The binder covered a patch of a NERD domain-containing protein from Deinococcus, made up of one face of a helix, a neighbouring strand and nearby loops. The patch had a hydrophobic centre, with lysine and arginine at one edge and aspartates at another.

Target sequence: MTIARVPSTYITSAPQTPFLRSVRFEENLYTLSDDWFIREDITVGRYTLDYVLVSSFGVFSLLPQKRSGVVHQQGDQIFVNNDRQAQAIQNAWHATQALEQVLGTRVHPVLVYRELASRTQEPSGVVGRRGYTAEAAESPEQTHWKAQGTLITSWEHLPEALGTFPHRVLGGLDVAHFCKQLRRYRQ

Starting binder, a 67-residue minibinder: SDEAEFERLYRAIERLTRNPESPEDARLRDEYFREMEAVLDRFDPEDRALYREVFDRLAARVAAASQ

This is the structural model for those sequences.
């Protein structure tokens, strides 16, 4: 059985203002296979999670970010437009840990940005020509990142980013159990 | 409860699928699937939708294992 939702881009031909929510970009949630259950508007204590995903691959808390930008990574630190995303990661973990506590299972935080582009990380020093040429010729655009146990991606590349969890760690009854538990926390 | 009955049948089907297939096991597994369908019909709509997805994924797994 498939998820019986048509993305709004297939239904509407009217122009949309470029602004309102990120609803248009969130349509990519509904391109996920029927392995994925989507739960919306989950509130645990003081934390509201716009989306929680449940599948045989695990439980995921999605934390939408209203920002777009160019990403680079230095070690375990992620930058968007040269702004360190440490607070976003910390906030994601606080909400995720609250959800882990009530579900009793591991939950994976995912920061989902409106649009991201990668910045090729330049080696220090002057060997940039060699690094630029080799990397530019052979490297595809990076679509997701991991830092501090947090997955970082965009709505466009969310399905690809979720594919980095390839192991089925939950059985079908576990998935049903968590989906039912999440009903207790719906808005 | 209907949920407990569904889960019992689910686990019974898993056990039968683990073993080499006999005609008796295949027949029993088909009967358990029919019983699960009847349990699904007794669920309220929200539970029915959820457990229908669980049922369909189990059925697909069983079909793959039988090839």
């Amino acid at each position: 059985m498939t998820i019986a939702r048509v993305p709004s881009t297939y239904i509407t031909s009217a122009p949309q203002t470029p602004f309102l929510r990120s609803v248009r970009f969130e349509e990519n949630l509904y391109t996920l296979s029927d392995d994925w259950f989507i739960r919306e508007d989950i509130t645990v204590g003081r934390y509201t999670l716009d989306y929680v995903l449940v599948s045989s691959f695990g439980v995921f808390s999605l934390l939408p970010q209203k920002r777009s930008g160019v990403v680079h990574q230095q070690g375990d630190q992620i930058f968007v437009n040269n702004d360190r995303q440490a607070q976003a990661i910390q906030n994601a973990w606080h909400a995720t840990q609250a959800l882990e506590q009530v579900l009793g299972t591991r939950v994976h935080p995912v920061l989902v940005y409106r649009e991201l582009a990668s910045r090729t990380q330049e080696p220090s020093g002057v060997v940039g020509r060699r690094g630029y040429t080799a990397e530019a010729a052979e490297s595809p655009e990076q679509t997701h990142w991991k830092a501090q146990g947090t997955l970082i991606t965009s709505w466009e590349h969310l399905p690809e980013a979720l594919g980095t969890f390839p192991h089925r760690v939950l059985g079908g009854l576990d998935v049903a159990h968590f989906c039912k538990q999440l009903r207790r926390y719906r808005q | 409860s209907d949920e407990a009955e569904f889960e019992r049948l689910y686990r019974a089907i898993e056990r039968l699928t683990r073993n080499p297939e006999s005609p008796e096991d295949a027949r029993l597994r088909d009967e358990y699937f029919r019983e699960m369908e009847a349990v699904l019909d007794r669920f309220d709509p929200e539970d029915r939708a959820l457990y229908r997805e669980v049922f369909d994924r189990l059925a697909a797994r069983v079909a793959a294992a039988s090839q």

The binder's first helix lay against target Leu173, while its third crossed target Phe37 and Ala176 and formed salt bridges with Lys180, Arg183 and Arg186. All structures and effects reported here came from computational prediction, and none was measured. Each candidate was compared with the parent, the best design up to that point. Swaps always refer to binder residues.

## Candidate 1

Swapping Arg11 to Asn and Val54 to Asn sharply reduced predicted binding. In the parent, Arg11 in the first helix rested on target Leu173, and Val54 in the third grazed target Gly172, Leu173 and Ala176. The candidate could not be placed reliably. Short, polar asparagine probably suited this nonpolar surface poorly, though either swap could have been responsible.

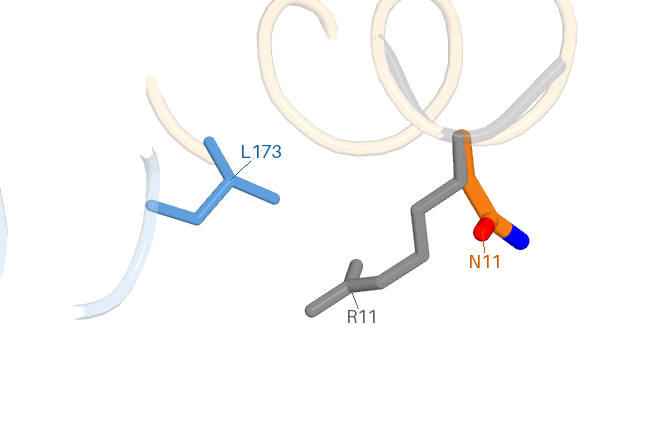
Arg11 to Asn near target Leu173, overlaid on the parent's pose, with the old side chain gray, the new one orange and target residues blue. Each close-up shows one of several predicted models, with close polar atoms joined by dashes; the text follows the consensus of the predictions, so the two can differ.

## Candidate 2

The variant with Tyr10 to Val and Asp47 to Gln showed far poorer predicted binding, with no dependable pose. Tyr10 in the first helix had covered target Leu173, and Asp47 in the third had paired with target Lys180 and Arg183. An aromatic ring and a negative charge were removed together, so their effects could not be separated.

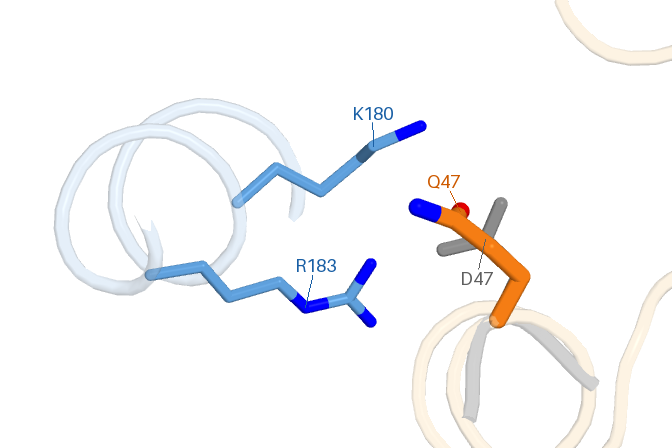
Asp47 to Gln near target Lys180 and Arg183, overlaid on the parent's pose.

## Candidate 3

Asp47 to Ser alone greatly lowered predicted affinity and left the binding mode uncertain. Neutral serine cannot form salt bridges with target Lys180 and Arg183, which suggested that the binder relied on the aspartate's charge.

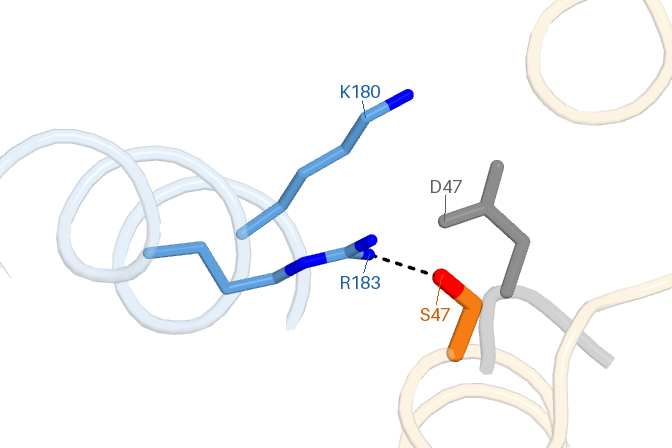
Asp47 to Ser, with target Lys180 and Arg183.

## Candidate 4

Together, Glu3 to Gln and Glu7 to Ala cut computed binding severely. In the first helix, Glu3 had formed a salt bridge with target Lys180, and Glu7 had leaned on target Leu173. No reliable pose emerged, and the loss could not be assigned to either swap from this candidate alone.

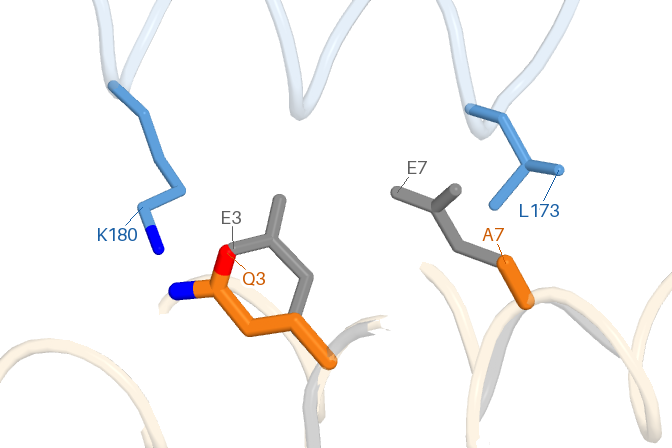
Glu3 to Gln and Glu7 to Ala near target Lys180 and Leu173, overlaid on the parent's pose.

## Candidate 5

The Met36 to Val variant showed better predicted binding and became the parent. Neither side chain at this second-helix position kept contact with the target, but binder Val54 now sat firmly against target Gly172 and Ala176. The smaller residue may have adjusted how the binder's helices fitted together.

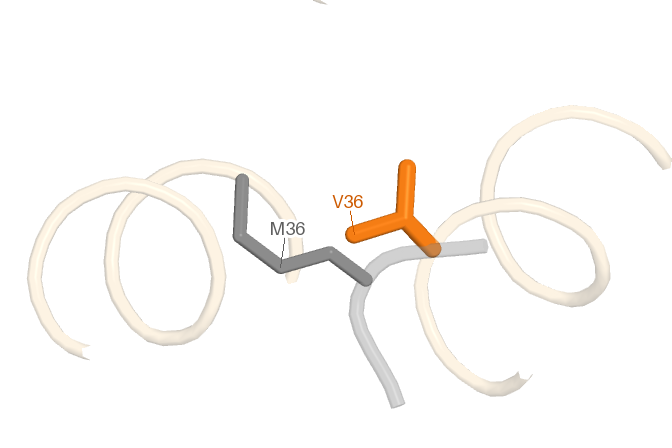
Met36 to Val, with no target residue close enough to be drawn.

## Candidate 6

Glu7 to Arg with Tyr10 to Ser lowered modelled affinity steeply, and no trustworthy pose remained. Both original first-helix residues had touched target Leu173. As in candidate 2, the tyrosine ring was gone, consistent with a need for bulk there, although the charge reversal at position 7 could also have contributed.

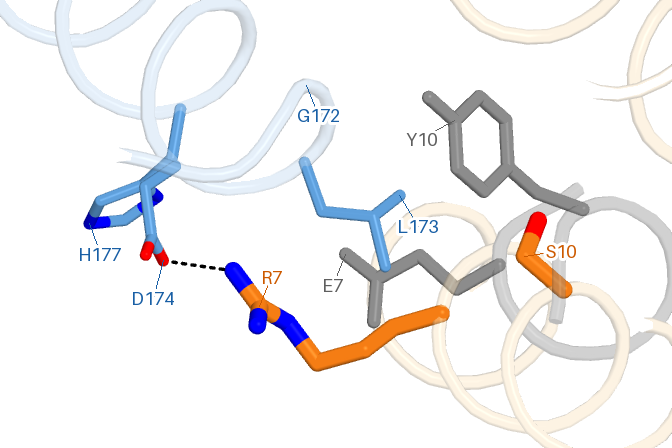
Glu7 to Arg and Tyr10 to Ser, with target Gly172, Leu173, Asp174 and His177.

## Candidate 7

Swapping Leu50 to Lys and Arg57 to Leu heavily reduced predicted binding. Both lay in the third helix, where Leu50 had nestled among target Phe37, Ala176, Cys179 and Lys180. Arg57 had touched target Asp35 and Phe37 and hydrogen-bonded to the backbone of Asp34 and Asp35. The candidate had no reliable placement. A charge in the hydrophobic centre and a nonpolar group at the acidic loop were both plausible causes.

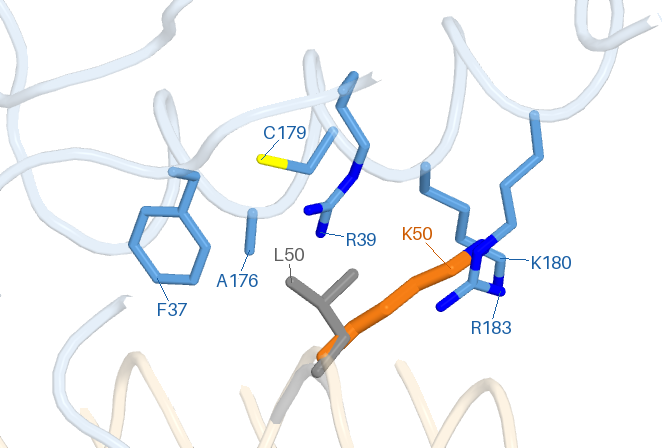
Leu50 to Lys, overlaid on the parent's pose, with target residues including Phe37, Ala176, Cys179 and Lys180.

## Candidate 8

The Asp47 to Ala variant showed much poorer computed binding. Alanine only brushed target Arg183, and the position's salt bridges to Lys180 and Arg183 disappeared. Binder Glu46 also lost its backbone hydrogen bond to target Arg183. New contacts from binder Asp44 to target Arg183 and from binder Glu3 to target Lys180 did not compensate. Like the serine result, this pointed to a need for negative charge at position 47.

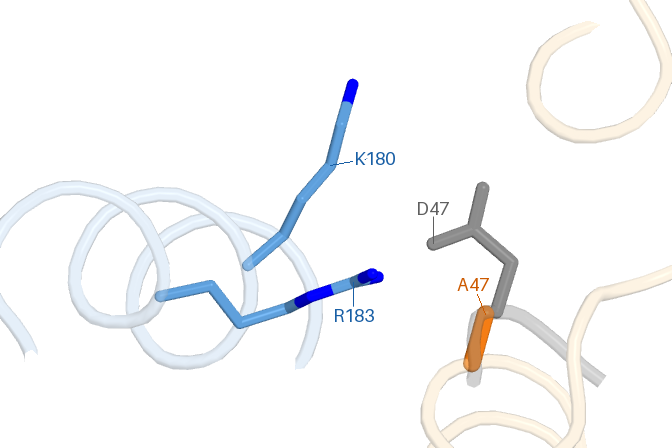
Asp47 to Ala, with target Lys180 and Arg183.

## Candidate 9

Glu46 to Asp lowered predicted affinity. This third-helix position kept its backbone hydrogen bond to target Arg183, but lost its packing against that residue and its salt bridges with Arg183 and Arg186. Aspartate has the same charge but is one carbon shorter, so reach appeared to matter. A new salt bridge between binder Arg57 and target Asp35 did not offset the loss.

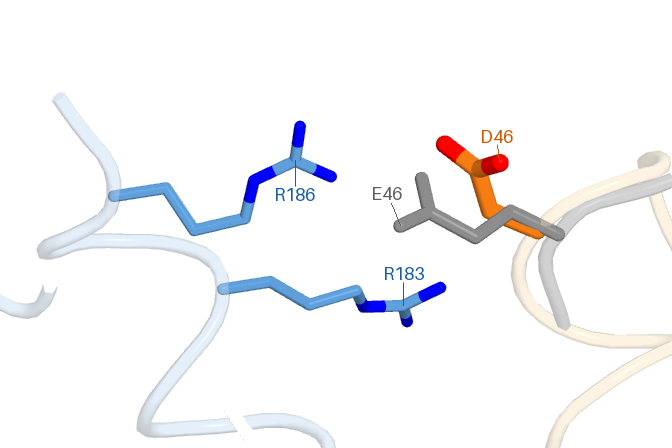
Glu46 to Asp, with target Arg183 and Arg186.

## Candidate 10

Glu53 to Tyr with Arg57 to Tyr reduced predicted binding. In the third helix, Glu53 had rested on target Phe37, whereas Tyr53 also reached Asp34, Asp35 and Val175 and hydrogen-bonded to Asp35. Tyr57 gave up the arginine's hydrogen bonds to the acidic loop and lay against target Ser56, Arg168 and Gly172.

The binder shifted, moving its Val54 from target Ala176 to Leu173 and breaking the backbone hydrogen bond between its Glu46 and target Arg183. The added aromatic contact apparently did not repay these losses.

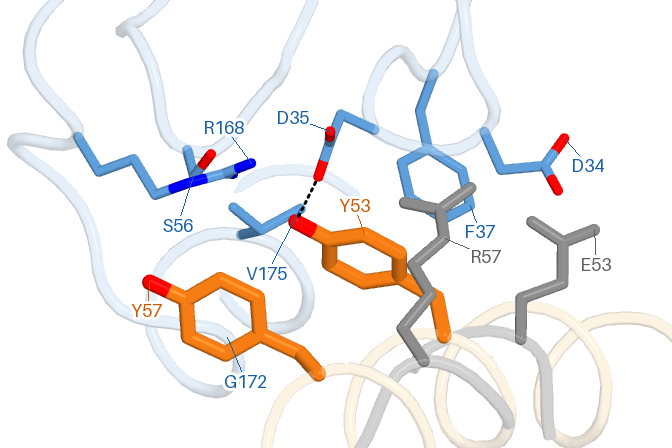
Glu53 to Tyr and Arg57 to Tyr, with target residues including Asp34, Asp35, Phe37, Arg168 and Gly172.

## Candidate 11

The variant with Glu46 to Ala and Val54 to Ala showed far poorer modelled binding. Position 46 let go of target Arg183 and Arg186, while position 54 left target Gly172 and Ala176 and merely grazed Leu20. In the shifted pose, binder Arg11, Leu50 and Arg57 lost contacts with target Leu173, Lys180 and Asp34, respectively. Trimming both side chains probably left the third helix poorly anchored.

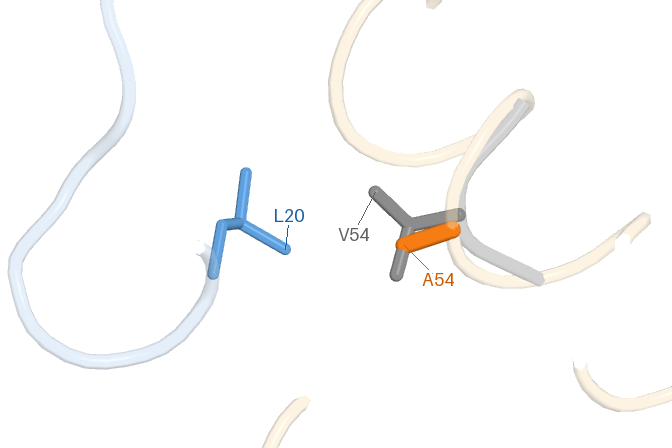
Val54 to Ala near target Leu20, with the parent overlaid on the new pose.

## Candidate 12

Glu46 to Gly with Val54 to Tyr greatly lowered predicted affinity, and the complex could not be modelled with confidence. Glycine removed the side chain that had paired with target Arg183 and Arg186, and it tends to destabilize helices. Tyrosine may have been too large to fit where valine met target Gly172 and Ala176. Neither effect was isolated.

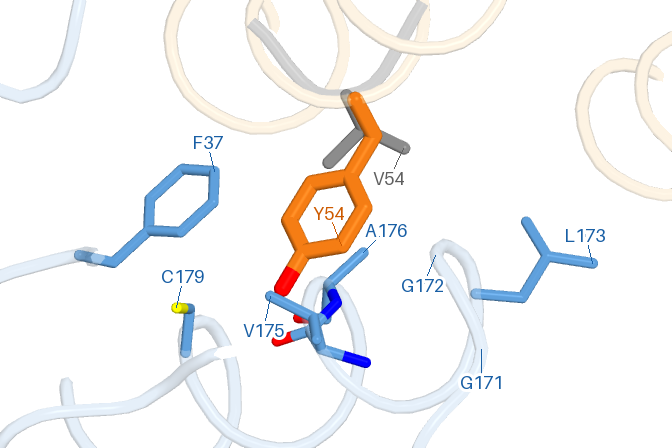
Val54 to Tyr, overlaid on the parent's pose, with target residues including Phe37, Gly172, Leu173 and Ala176.

## Candidate 13

Swapping Phe43 to Met and Glu53 to Arg strongly boosted predicted binding, and this candidate became the parent. Position 43, in the loop before the third helix, had no lasting target contact before or after. Arg53 kept the contact with target Phe37 and added hydrogen bonds to the backbone of Asp34 and Trp36. Binder Arg57 exchanged its backbone hydrogen bonds and its Phe37 contact for salt bridges with target Asp34 and Asp35, while approaching the like-charged Arg168.

Replacing a negative charge with a positive one beside the acidic loop was a plausible explanation, but a contribution from Met43 could not be excluded.

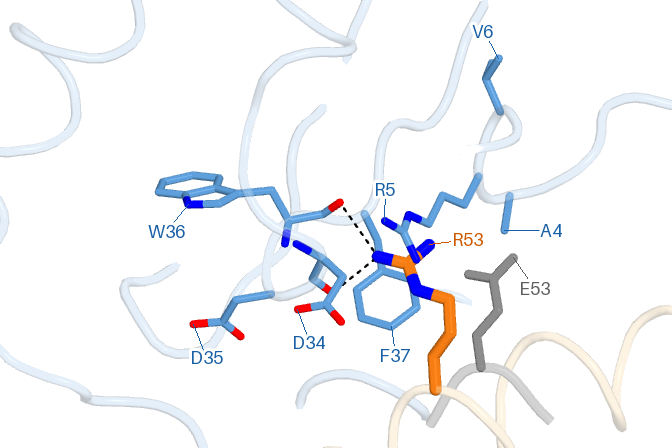
Glu53 to Arg, with target residues including Asp34, Asp35, Trp36 and Phe37.

## Candidate 14

The Glu7 to Ala variant showed essentially unchanged predicted binding and was not carried forward. Alanine still touched target Leu173, so the acid group seemed dispensable. This made Glu3 to Gln the likelier cause of the loss in candidate 4, although the parents differed.

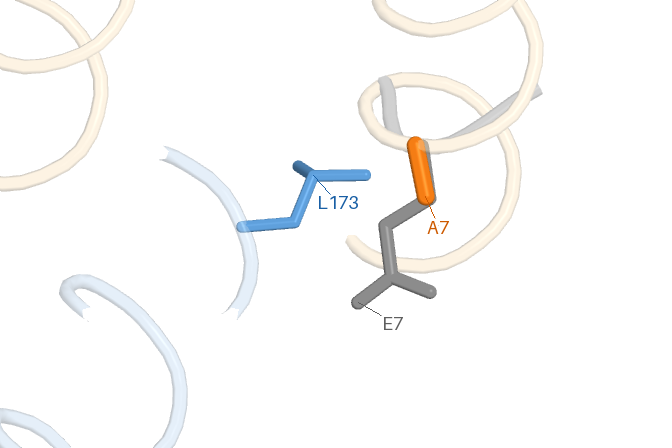
Glu7 to Ala, with target Leu173.

## Candidate 15

Ala60 to Arg kept computed affinity about the same, and the parent stayed. Alanine, late in the third helix, had made no stable target contact, whereas arginine formed a salt bridge with target Asp34. The new pairing may have added little because binder Arg53 and Arg57 already engaged that residue.

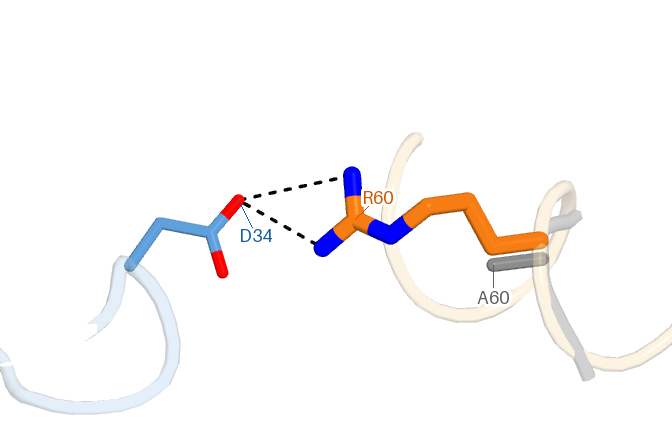
Ala60 to Arg, with target Asp34.

## Candidate 16

Pro20 to Ala with Ala60 to Arg left predicted binding much as it was, and neither swap was kept. Loop position 20 had no persistent target contact with either side chain. Arg60 again paired with target Asp34 without evident benefit.

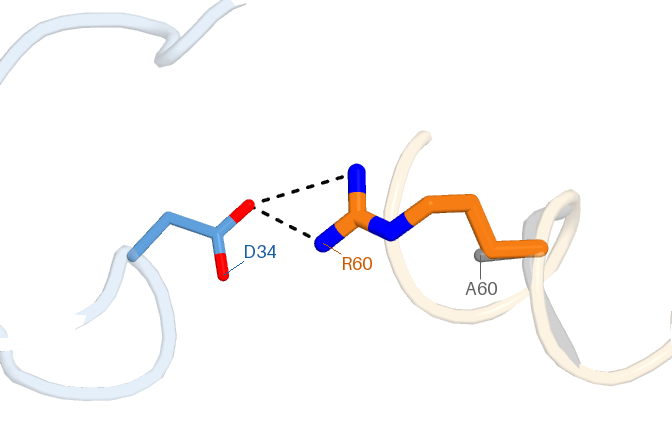
Ala60 to Arg in the double swap, with target Asp34.

## What the predictions favored

The best design was candidate 13, carrying Met36 to Val, Phe43 to Met and Glu53 to Arg. Its interface was modelled confidently, and its predicted binding was far better than that of the starting binder.

Final sequence: SDEAEFERLYRAIERLTRNPESPEDARLRDEYFREVEAVLDRMDPEDRALYRRVFDRLAARVAAASQ

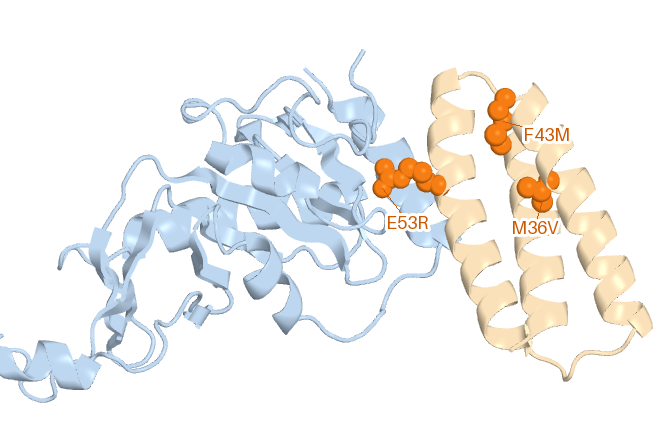
The final complex, with the target pale blue, the binder pale orange and side chains that differ from the start as orange spheres.

At the target's basic edge, the predictions favored acidic binder residues: Asp47 between Lys180 and Arg183, the longer Glu46 reaching Arg183 and Arg186, and probably Glu3 beside Lys180. At the acidic loop around target Asp34 and Asp35, they favored binder Arg53 and Arg57, while a further arginine at position 60 added no clear benefit.

In the centre, the favored arrangement had binder Leu50, Tyr51 and a compact Val54 around target Ala176, with Phe6, Tyr10 and Arg11 covering target Leu173. Support for these choices came only from combined swaps, and Phe6 and Tyr51 were never varied. Away from the interface, valine was preferred to methionine at binder position 36.

The clearest changes to avoid were neutralizing binder Asp47 and shortening Glu46. With less certainty, the predictions also argued against polar or charged residues at positions 50 and 54, a much smaller or larger side chain at 54, and removal of the Tyr10 ring or the Arg57 charge.